An antibody Fv against a Caudoviricetes DUF3574 protein

A glutamate marks the spot where an arginine-rich helix gives way to acidic loops on our target, a DUF3574 domain-containing protein from unclassified Caudoviricetes. The structures and binding outcomes described here are all computed predictions, not measurements.

Target: MRNAPIAAMFTAPNRKPLRKVSPAYVQVNVGRNVGMGPLSPAQWAAFQAEVVDALRAATIGRGVISTHTGRGAWQDDNGNTVSEDSAYFSTFAVVDVPALRGALRTVRNRFEQDAIALIVGSELI

Starting Fv: VH: QVQLVQSGAEVKKPGASVKVSCKASGYTFTISNMNWVRQAPGQGLEWMGEISFFDGEPYYDEKFQGRVTMTRDTSISTAYMELSRLRSDDTAVYYCARVAKVRRSRLYYWGQGTTVTVSS VL: DIQMTQSPSFLSASVGDRVTITCRASQSVSGSLAWYQQKPEKAPKRLIYKASNLESGVPSRFSGSGSGTEFTLTISSLQPEDFATYYCQQYYGSSLTFGQGTKLEIK

This is the structural model for those sequences.
Amino acid sequence: MRNAPIAAMFTAPNRKPLRKVSPAYVQVNVGRNVGMGPLSPAQWAAFQAEVVDALRAATIGRGVISTHTGRGAWQDDNGNTVSEDSAYFSTFAVVDVPALRGALRTVRNRFEQDAIALIVGSELI
Amino acid sequence: QVQLVQSGAEVKKPGASVKVSCKASGYTFTISNMNWVRQAPGQGLEWMGEISFFDGEPYYDEKFQGRVTMTRDTSISTAYMELSRLRSDDTAVYYCARVAKVRRSRLYYWGQGTTVTVSS
Amino acid sequence: DIQMTQSPSFLSASVGDRVTITCRASQSVSGSLAWYQQKPEKAPKRLIYKASNLESGVPSRFSGSGSGTEFTLTISSLQPEDFATYYCQQYYGSSLTFGQGTKLEIK
């Protein structure tokens, strides 16, 4: 794995230091429902595409993005369990996590989601 | 039923800080983001930022970067907004607000507002 | 940030009138626009989400339209309880921004 020099990023105005310079596992989870119903097939595809785009844009290099689909469950405002179609997208790469978090905030808002799960891990067991 | 209850009115001098609390109650004690919006007398609404209840990460509007600190305490379902180096033009009503998972809009649940007066 | 500009800033109208309030965004917000009503000393109340969807419990005389950069809120026949300040708000970008407001007063 090539360790890219990032000293220029640290000296740029209005930029925070990059927190990670080594590869990490990064996973983004999304659900299909907006309120009590699912996004249409076109909207669901667009949502997933925007998440992939955000992840790729924050990834340094050519990391593989894995896509997984299935069913998820969450609690609504009334405490009831709701099951929905879900997807998650993962990579093991050098990722600008602050930039990814910012991009995912805008995707969350555009698709009227309460939250998008962002998981960052790097532990070797 | 979701309710957002804010701390009481504050009177501050210029240069001081103020910390406003917002306690969430109801079946949705979940880890949704809390938003803060203020409104100066006779003026419009101004979004200040948000905080994730899940990990405590805030996102501030550029106008408030450096003066605002948003925090939360998940054990009591409470979010806080602190504004430092107060000026007279920080006099406003400060609201907390969050989205509803069963609705398709951004800010559905609103606190009652906290009036902060900054005067010499 | 995405700037939201409302017009008019003031609107004087009579009960029964049809009124229209316009909101313009500095760049496309697609359909990610909400409308709020605020009465004095009260928190804002959401009326419309996703440009045209009426919130539950909001009277049908309210309607919204538009996408991209230009949006309208229409009240087809004003009622006494409709005299308030109205705000648009985009939620497309990373910051949420409001229009400056339109105060609707009785003529």
């Amino acid at each position: 794995m090539r360790n890219a020099p990032i000293a220029a990023m640290f000296t740029a105005p209005n930029r925070k230091p990059l927190r990670k310079v080594s590869p990490a596992y990064v996973q983004v989870n999304v659900g299909r429902n907006v309120g009590m119903g699912p996004l249409s097939p076109a909207q669901w595809a667009a949502f997933q595409a925007e998440v992939v785009d955000a992840l790729r844009a924050a990834t340094i290099g050519r990391g593989v993005i894995s896509t997984h689909t299935g069913r998820g469950a969450w609690q609504d405002d009334n405490g009831n369990t709701v099951s929905e179609d879900s997807a998650y997208f993962s990579t093991f790469a050098v990722v600008d996590v602050p930039a990814l978090r910012g991009a995912l905030r805008t995707v969350r808002n555009r698709f009227e989601q309460d939250a998008i799960a962002l998981i960052v891990g790097s532990e070797l067991i | 039923q979701v309710q957002l209850v804010q701390s009481g009115a504050e009177v501050k001098k210029p240069g001081a800080s103020v910390k406003v609390s917002c306690k969430a109650s109801g079946y949705t004690f979940t880890i949704s983001n809390m938003n803060w919006v203020r409104q100066a007398p006779g003026q419009g609404l101004e979004w200040m930022g948000e905080i994730s209840f899940f990990d405590g990460e805030p996102y501030y509007d550029e106008k408030f970067q450096g003066r605002v600190t948003m925090t939360r305490d998940t054990s009591i379902s409470t979010a806080y907004m602190e504004l430092s180096r107060l000026r007279s033009d920080d006099t406003a009503v400060y609201y907390c607000a969050r989205v509803a998972k069963v609705r398709r809009s951004r800010l559905y649940y609103w606190g009652q507002g906290t009036t902060v007066t900054v005067s010499s | 940030d995405i700037q939201m500009t409302q017009s008019p800033s003031f609107l004087s109208a009579s009960v029964g009138d049809r009124v229209t309030i316009t909101c313009r965004a500095s760049q496309s917000v697609s359909g990610s626009l909400a409308w709020y009503q605020q009465k004095p000393e009260k928190a804002p109340k959401r009326l419309i989400y996703k440009a045209s969807n009426l919130e539950s419990g909001v009277p049908s005389r309210f309607s919204g339209s538009g996408s991209g950069t230009e949006f309208t809120l229409t009240i087809s026949s004003l009622q006494p309880e409709d005299f308030a300040t109205y705000y648009c708000q985009q939620y497309y970008g990373s910051s949420l921004t409001f229009g400056q407001g339109t105060k609707l007063e009785i003529k």

Binder residues carry VH or VL and are numbered sequentially along each chain; residues without a prefix belong to the target. At the start, VL Y91 meets that glutamate, E112. Acidic side chains of CDR-H2 face R101, R105 and R108 on the helix, while CDR-H3 reaches D77 and D114.

1. The first variant is VH V102->K + VH R106->Y + VL S94->Y. The valine grazes G35 and D76, the arginine has no steady partner, and the serine's backbone hydrogen-bonds to R105. Predicted binding is greatly diminished, so the starting design stays. No reliable pose emerges, and the blame cannot be divided among the three replacements.

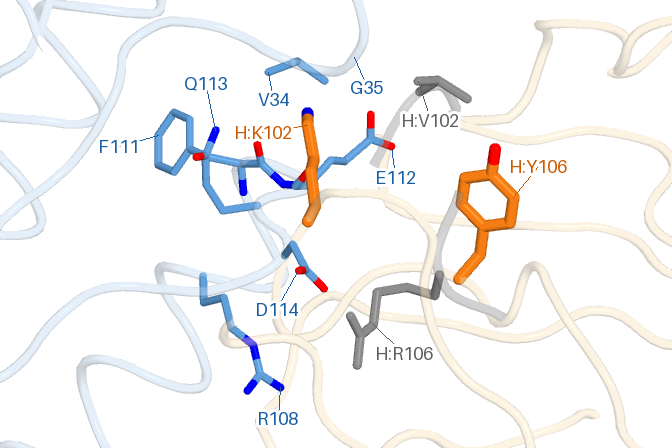
VH V102->K + VH R106->Y are laid onto the earlier pose near G35, E112 and D114, with old side chains gray, new ones orange and target residues blue. Throughout, dashed lines are the polar contacts of just the one model drawn; the discussion ignores those that don't recur across predictions.

2. VL S32->M lengthens a CDR-L1 residue that just brushes R110. Modelled binding stays level, and the serine is retained. The methionine does rest against R110, but covering more of that arginine apparently adds little.

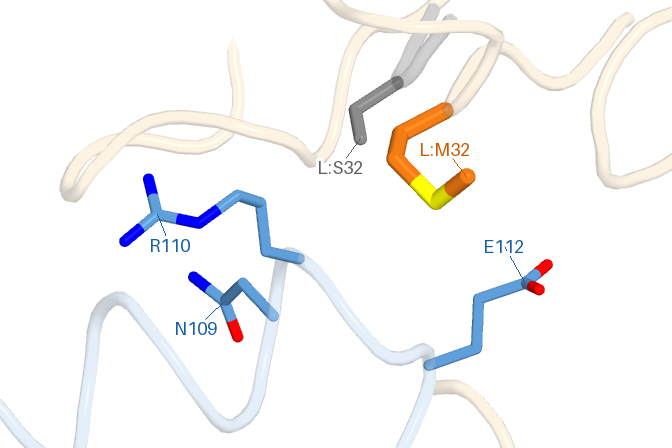
VL S32->M is shown with N109, R110 and E112.

3. VH A100->K + VH K101->R + VH V102->R adds positive charge to CDR-H3. The alanine grazes D77 and the valine G35 and D76, while the lysine hydrogen-bonds to Q75 and D77 and leans on D114. Predicted affinity is maintained, and nothing is carried forward. VH K100 only skims D77 and D114, VH R101 keeps just the Q75 backbone bond, and VH R102 lies against W74, so gains and losses may cancel.

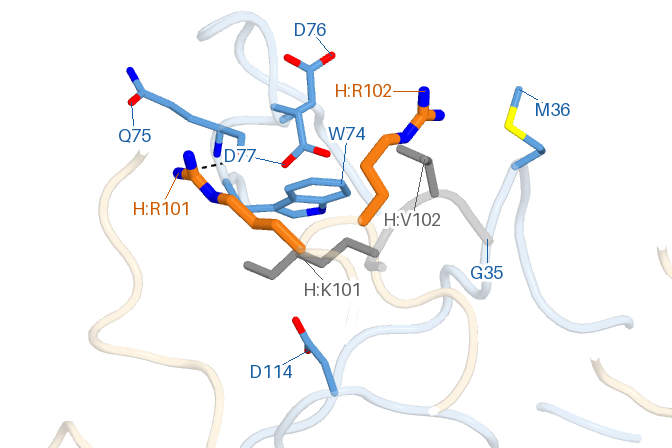
VH K101->R + VH V102->R appear beside W74, Q75, D77 and D114.

4. VL Y92->T removes a CDR-L3 ring that rests on R110. Binding is preserved in the prediction, and the tyrosine stays. Threonine makes only glancing contact with T106 and R110, which suggests that the ring contributes little.

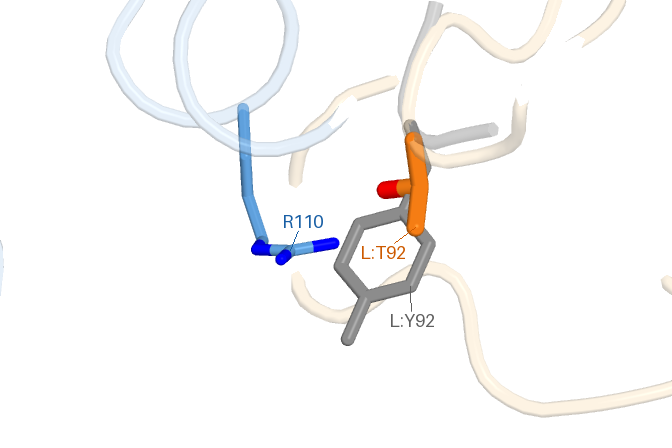
VL Y92->T is shown next to R110.

5. VH E50->N + VH Y59->F + VL Y91->F removes a charge and two hydroxyls. The glutamate forms salt bridges with R105 and R108, VH Y59 leans on R105, and VL Y91 hydrogen-bonds to E112. Computed binding drops sharply, and the variant is set aside. Its pose is uncertain, but losing polar partners for both the helix and E112 is a plausible cause.

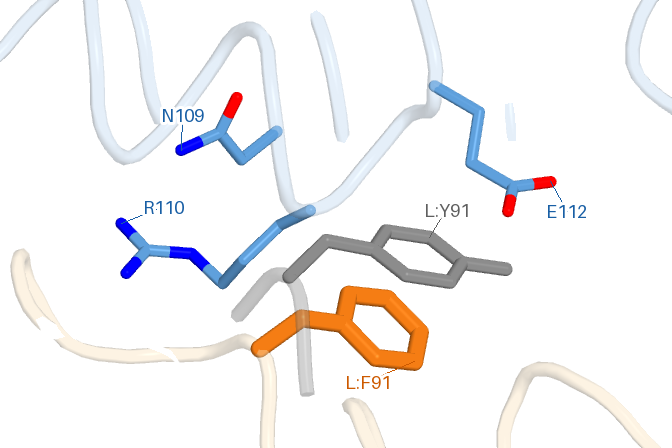
VL Y91->F is drawn with N109, R110 and E112.

6. VH D55->E + VL Y91->P + VL Y92->F alters, respectively, a salt bridge to R101, a hydrogen bond to E112 and packing against R110. Expected affinity decreases relative to the start, still the best design so far. There is no dependable pose to inspect. Proline cannot supply the tyrosine's hydrogen bond and may distort CDR-L3, though its effect is not isolated.

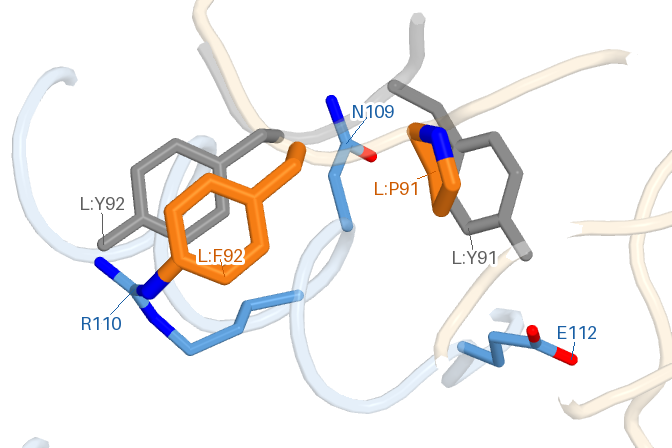
VL Y91->P + VL Y92->F appear with N109, R110 and E112.

7. VH R103->G strips away a CDR-H3 side chain that only brushes G35. Predicted binding is enhanced, making this the best design so far. The glycine merely grazes D76, but the pose shifts: VH I31 settles against A115, and VL R46 forms a salt bridge with E112. Less bulk or a more flexible backbone probably lets the Fv seat differently.

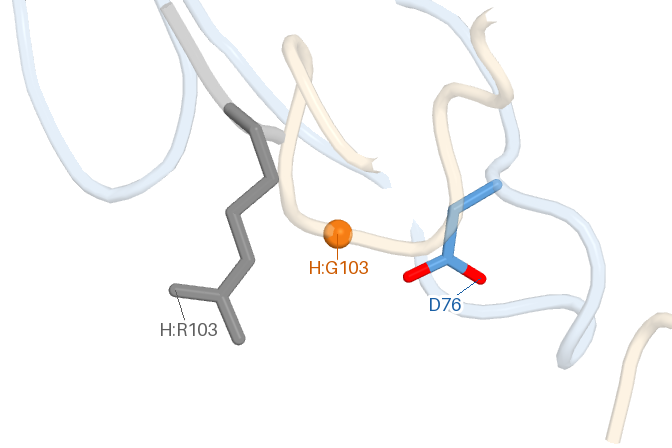
VH R103->G is shown near D76, with the old binder laid onto the new pose.

8. VH Y59->L exchanges the CDR-H2 ring lying against R105 for a branched aliphatic group. Modelled binding drops, so the tyrosine remains. Leucine still contacts R105, but the pose moves and VH I31 loses its packing with A115. A flat aromatic face may support the arginine better.

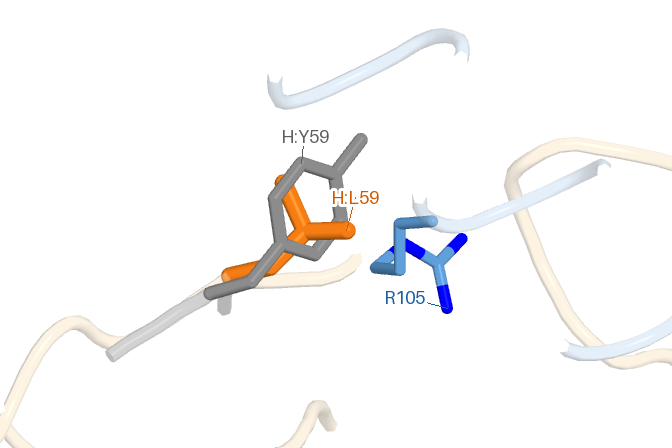
VH Y59->L is drawn beside R105.

9. Next comes VH V99->K + VL G31->D + VL Y91->R. The valine skims D114, the glycine has no steady contact, and the tyrosine lies against N109, R110 and E112, hydrogen-bonding to the last. Predicted affinity increases, and all three replacements are carried forward. VH K99 and VL R91 both form salt bridges with E112, the lysine also bonds to the Q113 backbone, and VL D31 grazes Q43. Nearby, VL K50 now meets E112 and VL L96 meets N109. Surrounding the glutamate with positive charge is the likely benefit.

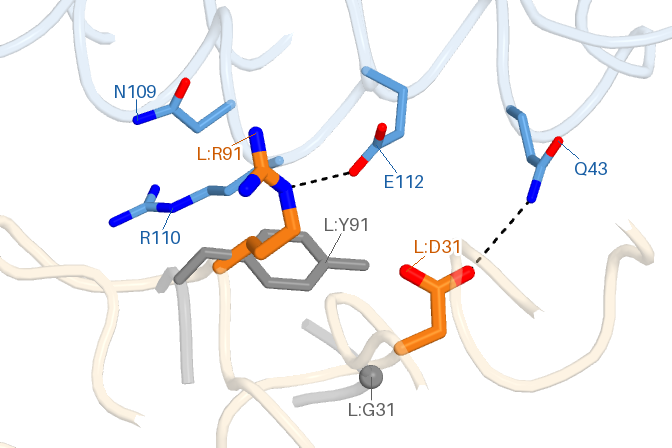
VL Y91->R + VL G31->D are shown with Q43, N109, R110 and E112.

10. VH E50->W + VH R104->W + VL S94->H introduces three rings. The glutamate pairs with R105 and R108, the arginine brushes G35 and M36, and the serine's backbone bonds to R105. Computed binding is severely diminished, and none is kept. The Fv cannot be placed with confidence, but tryptophan at VH 50 would remove the helix's countercharge and could crowd it.

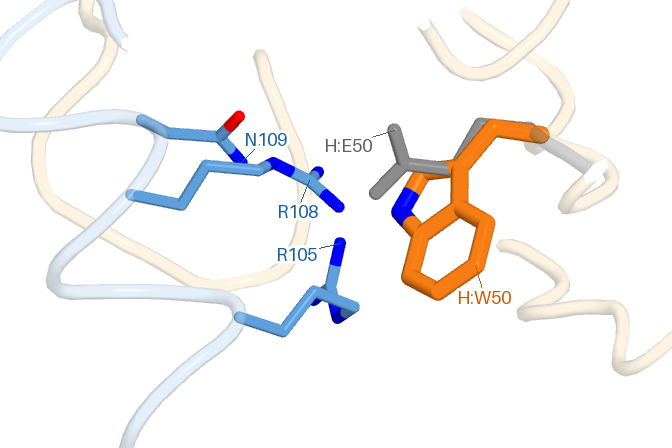
VH E50->W is laid onto the earlier pose beside R105, R108 and N109.

11. VH E50->D + VH R106->K + VL S95->N leaves every charge unchanged. The glutamate bridges R105 and R108, the arginine by now contacts G35 and pairs with E112, and the serine grazes R105. Predicted binding rises, and this becomes the best design so far. VH D50 keeps both bridges, while VL N95 has no steady partner. VH K106 holds on to G35, pairs with E84 and D114, and hydrogen-bonds to Q113 and the target's N33 backbone. VH Y27 gains a backbone bond with D77 and VH N33 a bond to R108, though some contacts along Q113 to A115 go. The lysine's network looks the likeliest contributor, but it is not tested alone.

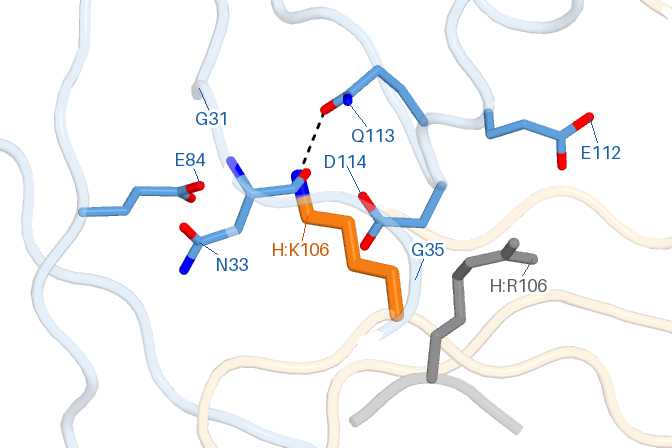
VH R106->K appears among the target's N33, G35, E84, E112, Q113 and D114.

12. VL R91->Y puts the starting tyrosine in place of the arginine paired with E112. Against the best design so far, expected affinity decreases steeply, and the arginine stays. Tyrosine hydrogen-bonds to E112 and also touches N109 and R110, while VH Y27 loses its backbone bond with D77. This single replacement argues that charge matters more here than broad packing.

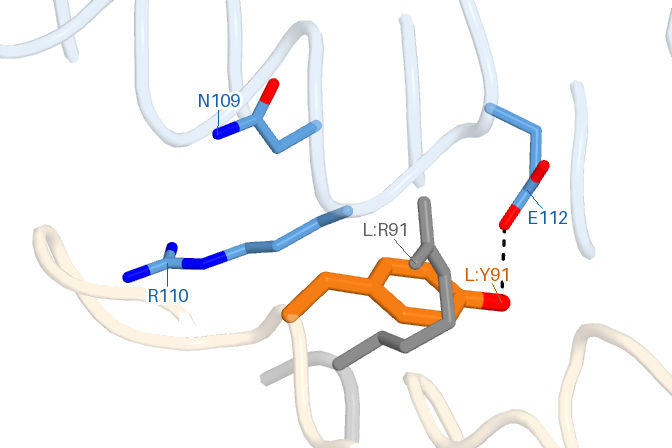
VL R91->Y is shown with N109, R110 and E112.

13. VH K99->H + VH K101->Y + VH R104->Y makes three basic CDR-H3 residues aromatic. The lysines pair with E112 and D114 respectively, and the arginine's backbone bonds to the target's N33. Modelled binding is greatly diminished, and the variant is discarded. VH H99 and VH Y101 offer hydrogen bonds where the salt bridges were, and VH Y104 only skims the nearby loops. These acidic partners probably prefer a full positive charge.

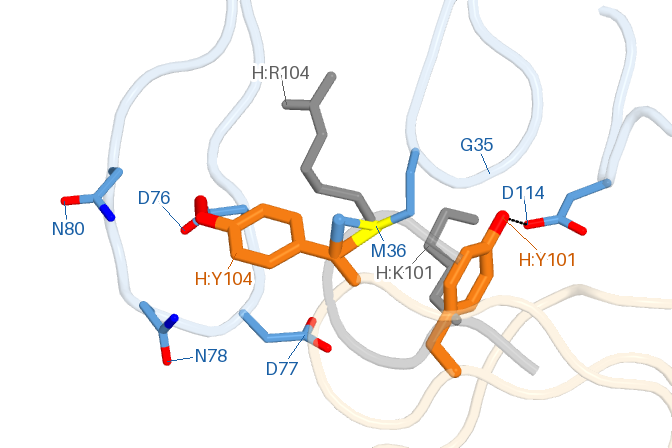
VH K101->Y + VH R104->Y are drawn near G35, D76, D77 and D114, with the old binder laid onto the new pose.

14. VH D50->Q + VH K99->S + VL S94->E changes the aspartate bridging R105 and R108, a lysine bridging E112, and the serine bonded to R105. Computed binding drops a long way, so all three are left behind. VH Q50 hydrogen-bonds to R108, VH S99 bonds to D114, and VL E94 rests on T106. The bridge from VH D55 to R101 also disappears. Losing ion pairs on both sides of the site is the likely cost.

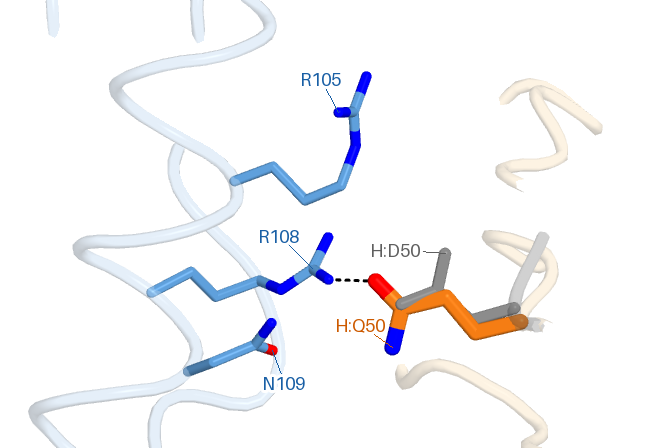
VH D50->Q is shown with R105, R108 and N109.

15. In VH I31->V + VL D31->N + VL Y92->N, the outgoing isoleucine brushes D114 and A115, the aspartate grazes Q43, and the tyrosine holds R110 through packing and a backbone bond. Predicted affinity decreases, and the best design so far stands. VL N92 keeps both interactions, the other two remain peripheral, and VH K99 trades Q113 packing for a bond to the E112 backbone. Such small changes do not explain the loss.

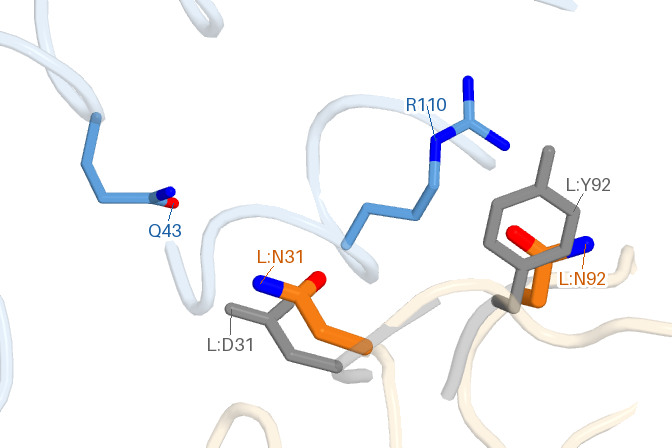
VL Y92->N + VL D31->N appear with Q43 and R110.

16. VL D31->H changes only the CDR-L1 aspartate that lightly touches Q43. Binding is strongly diminished in the prediction, and the aspartate is retained. Histidine finds no steady partner, VH Y27 loses its D77 backbone bond and G79 contact, and VH N33 loses its bond to R108. The local contacts cannot account for so large an effect; an indirect influence on how the Fv sits is possible.

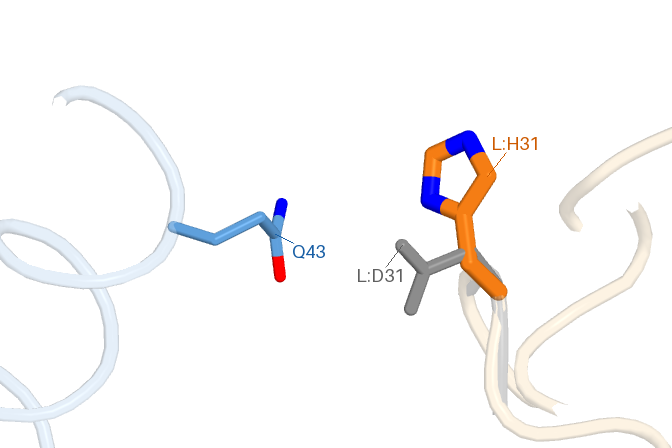
VL D31->H is drawn with Q43.

The best design overall is variant 11, predicted to bind far better than the start and modelled with a confident interface. It carries VH E50->D + VH V99->K + VH R103->G + VH R106->K + VL G31->D + VL Y91->R + VL S95->N.

Final Fv: VH: QVQLVQSGAEVKKPGASVKVSCKASGYTFTISNMNWVRQAPGQGLEWMGDISFFDGEPYYDEKFQGRVTMTRDTSISTAYMELSRLRSDDTAVYYCARKAKVGRSKLYYWGQGTTVTVSS VL: DIQMTQSPSFLSASVGDRVTITCRASQSVSDSLAWYQQKPEKAPKRLIYKASNLESGVPSRFSGSGSGTEFTLTISSLQPEDFATYYCQQRYGSNLTFGQGTKLEIK

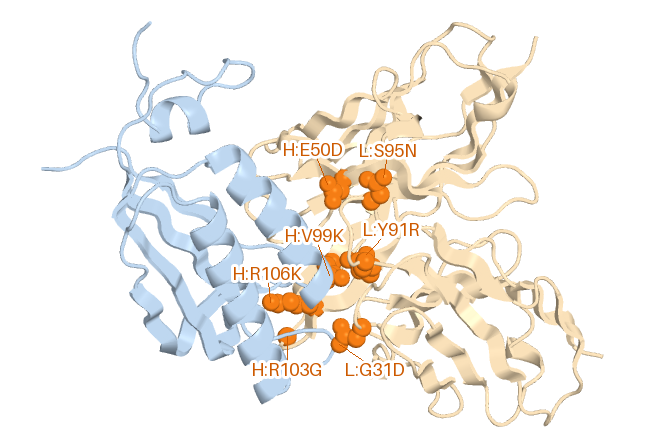
The whole final complex is shown with the target pale blue, the binder pale orange and the side chains that differ from the start as orange spheres.

The predictions favor a binder that answers each half of this site with the opposite charge. The acidic side wants basic residues: VL R91, VL R46 and VH K99 around E112, VH K101 and VH K106 at D114, and VH R98 at D77. Of these, only VL R91 is tested alone. The helix wants carboxylates, at VH 50 for R105 and R108 and at VH 55 for R101, with tyrosine preferred to leucine at VH 59.

The models also favor glycine at VH 103 and, for less clear reasons, aspartate at VL 31. Extra packing against R110 seems to buy little. Avoid exchanging salt bridges for neutral hydrogen bonds or aromatic bulk, and be wary of enlarging VL S94: every variant that does so is predicted to bind far worse, although each carries other replacements too.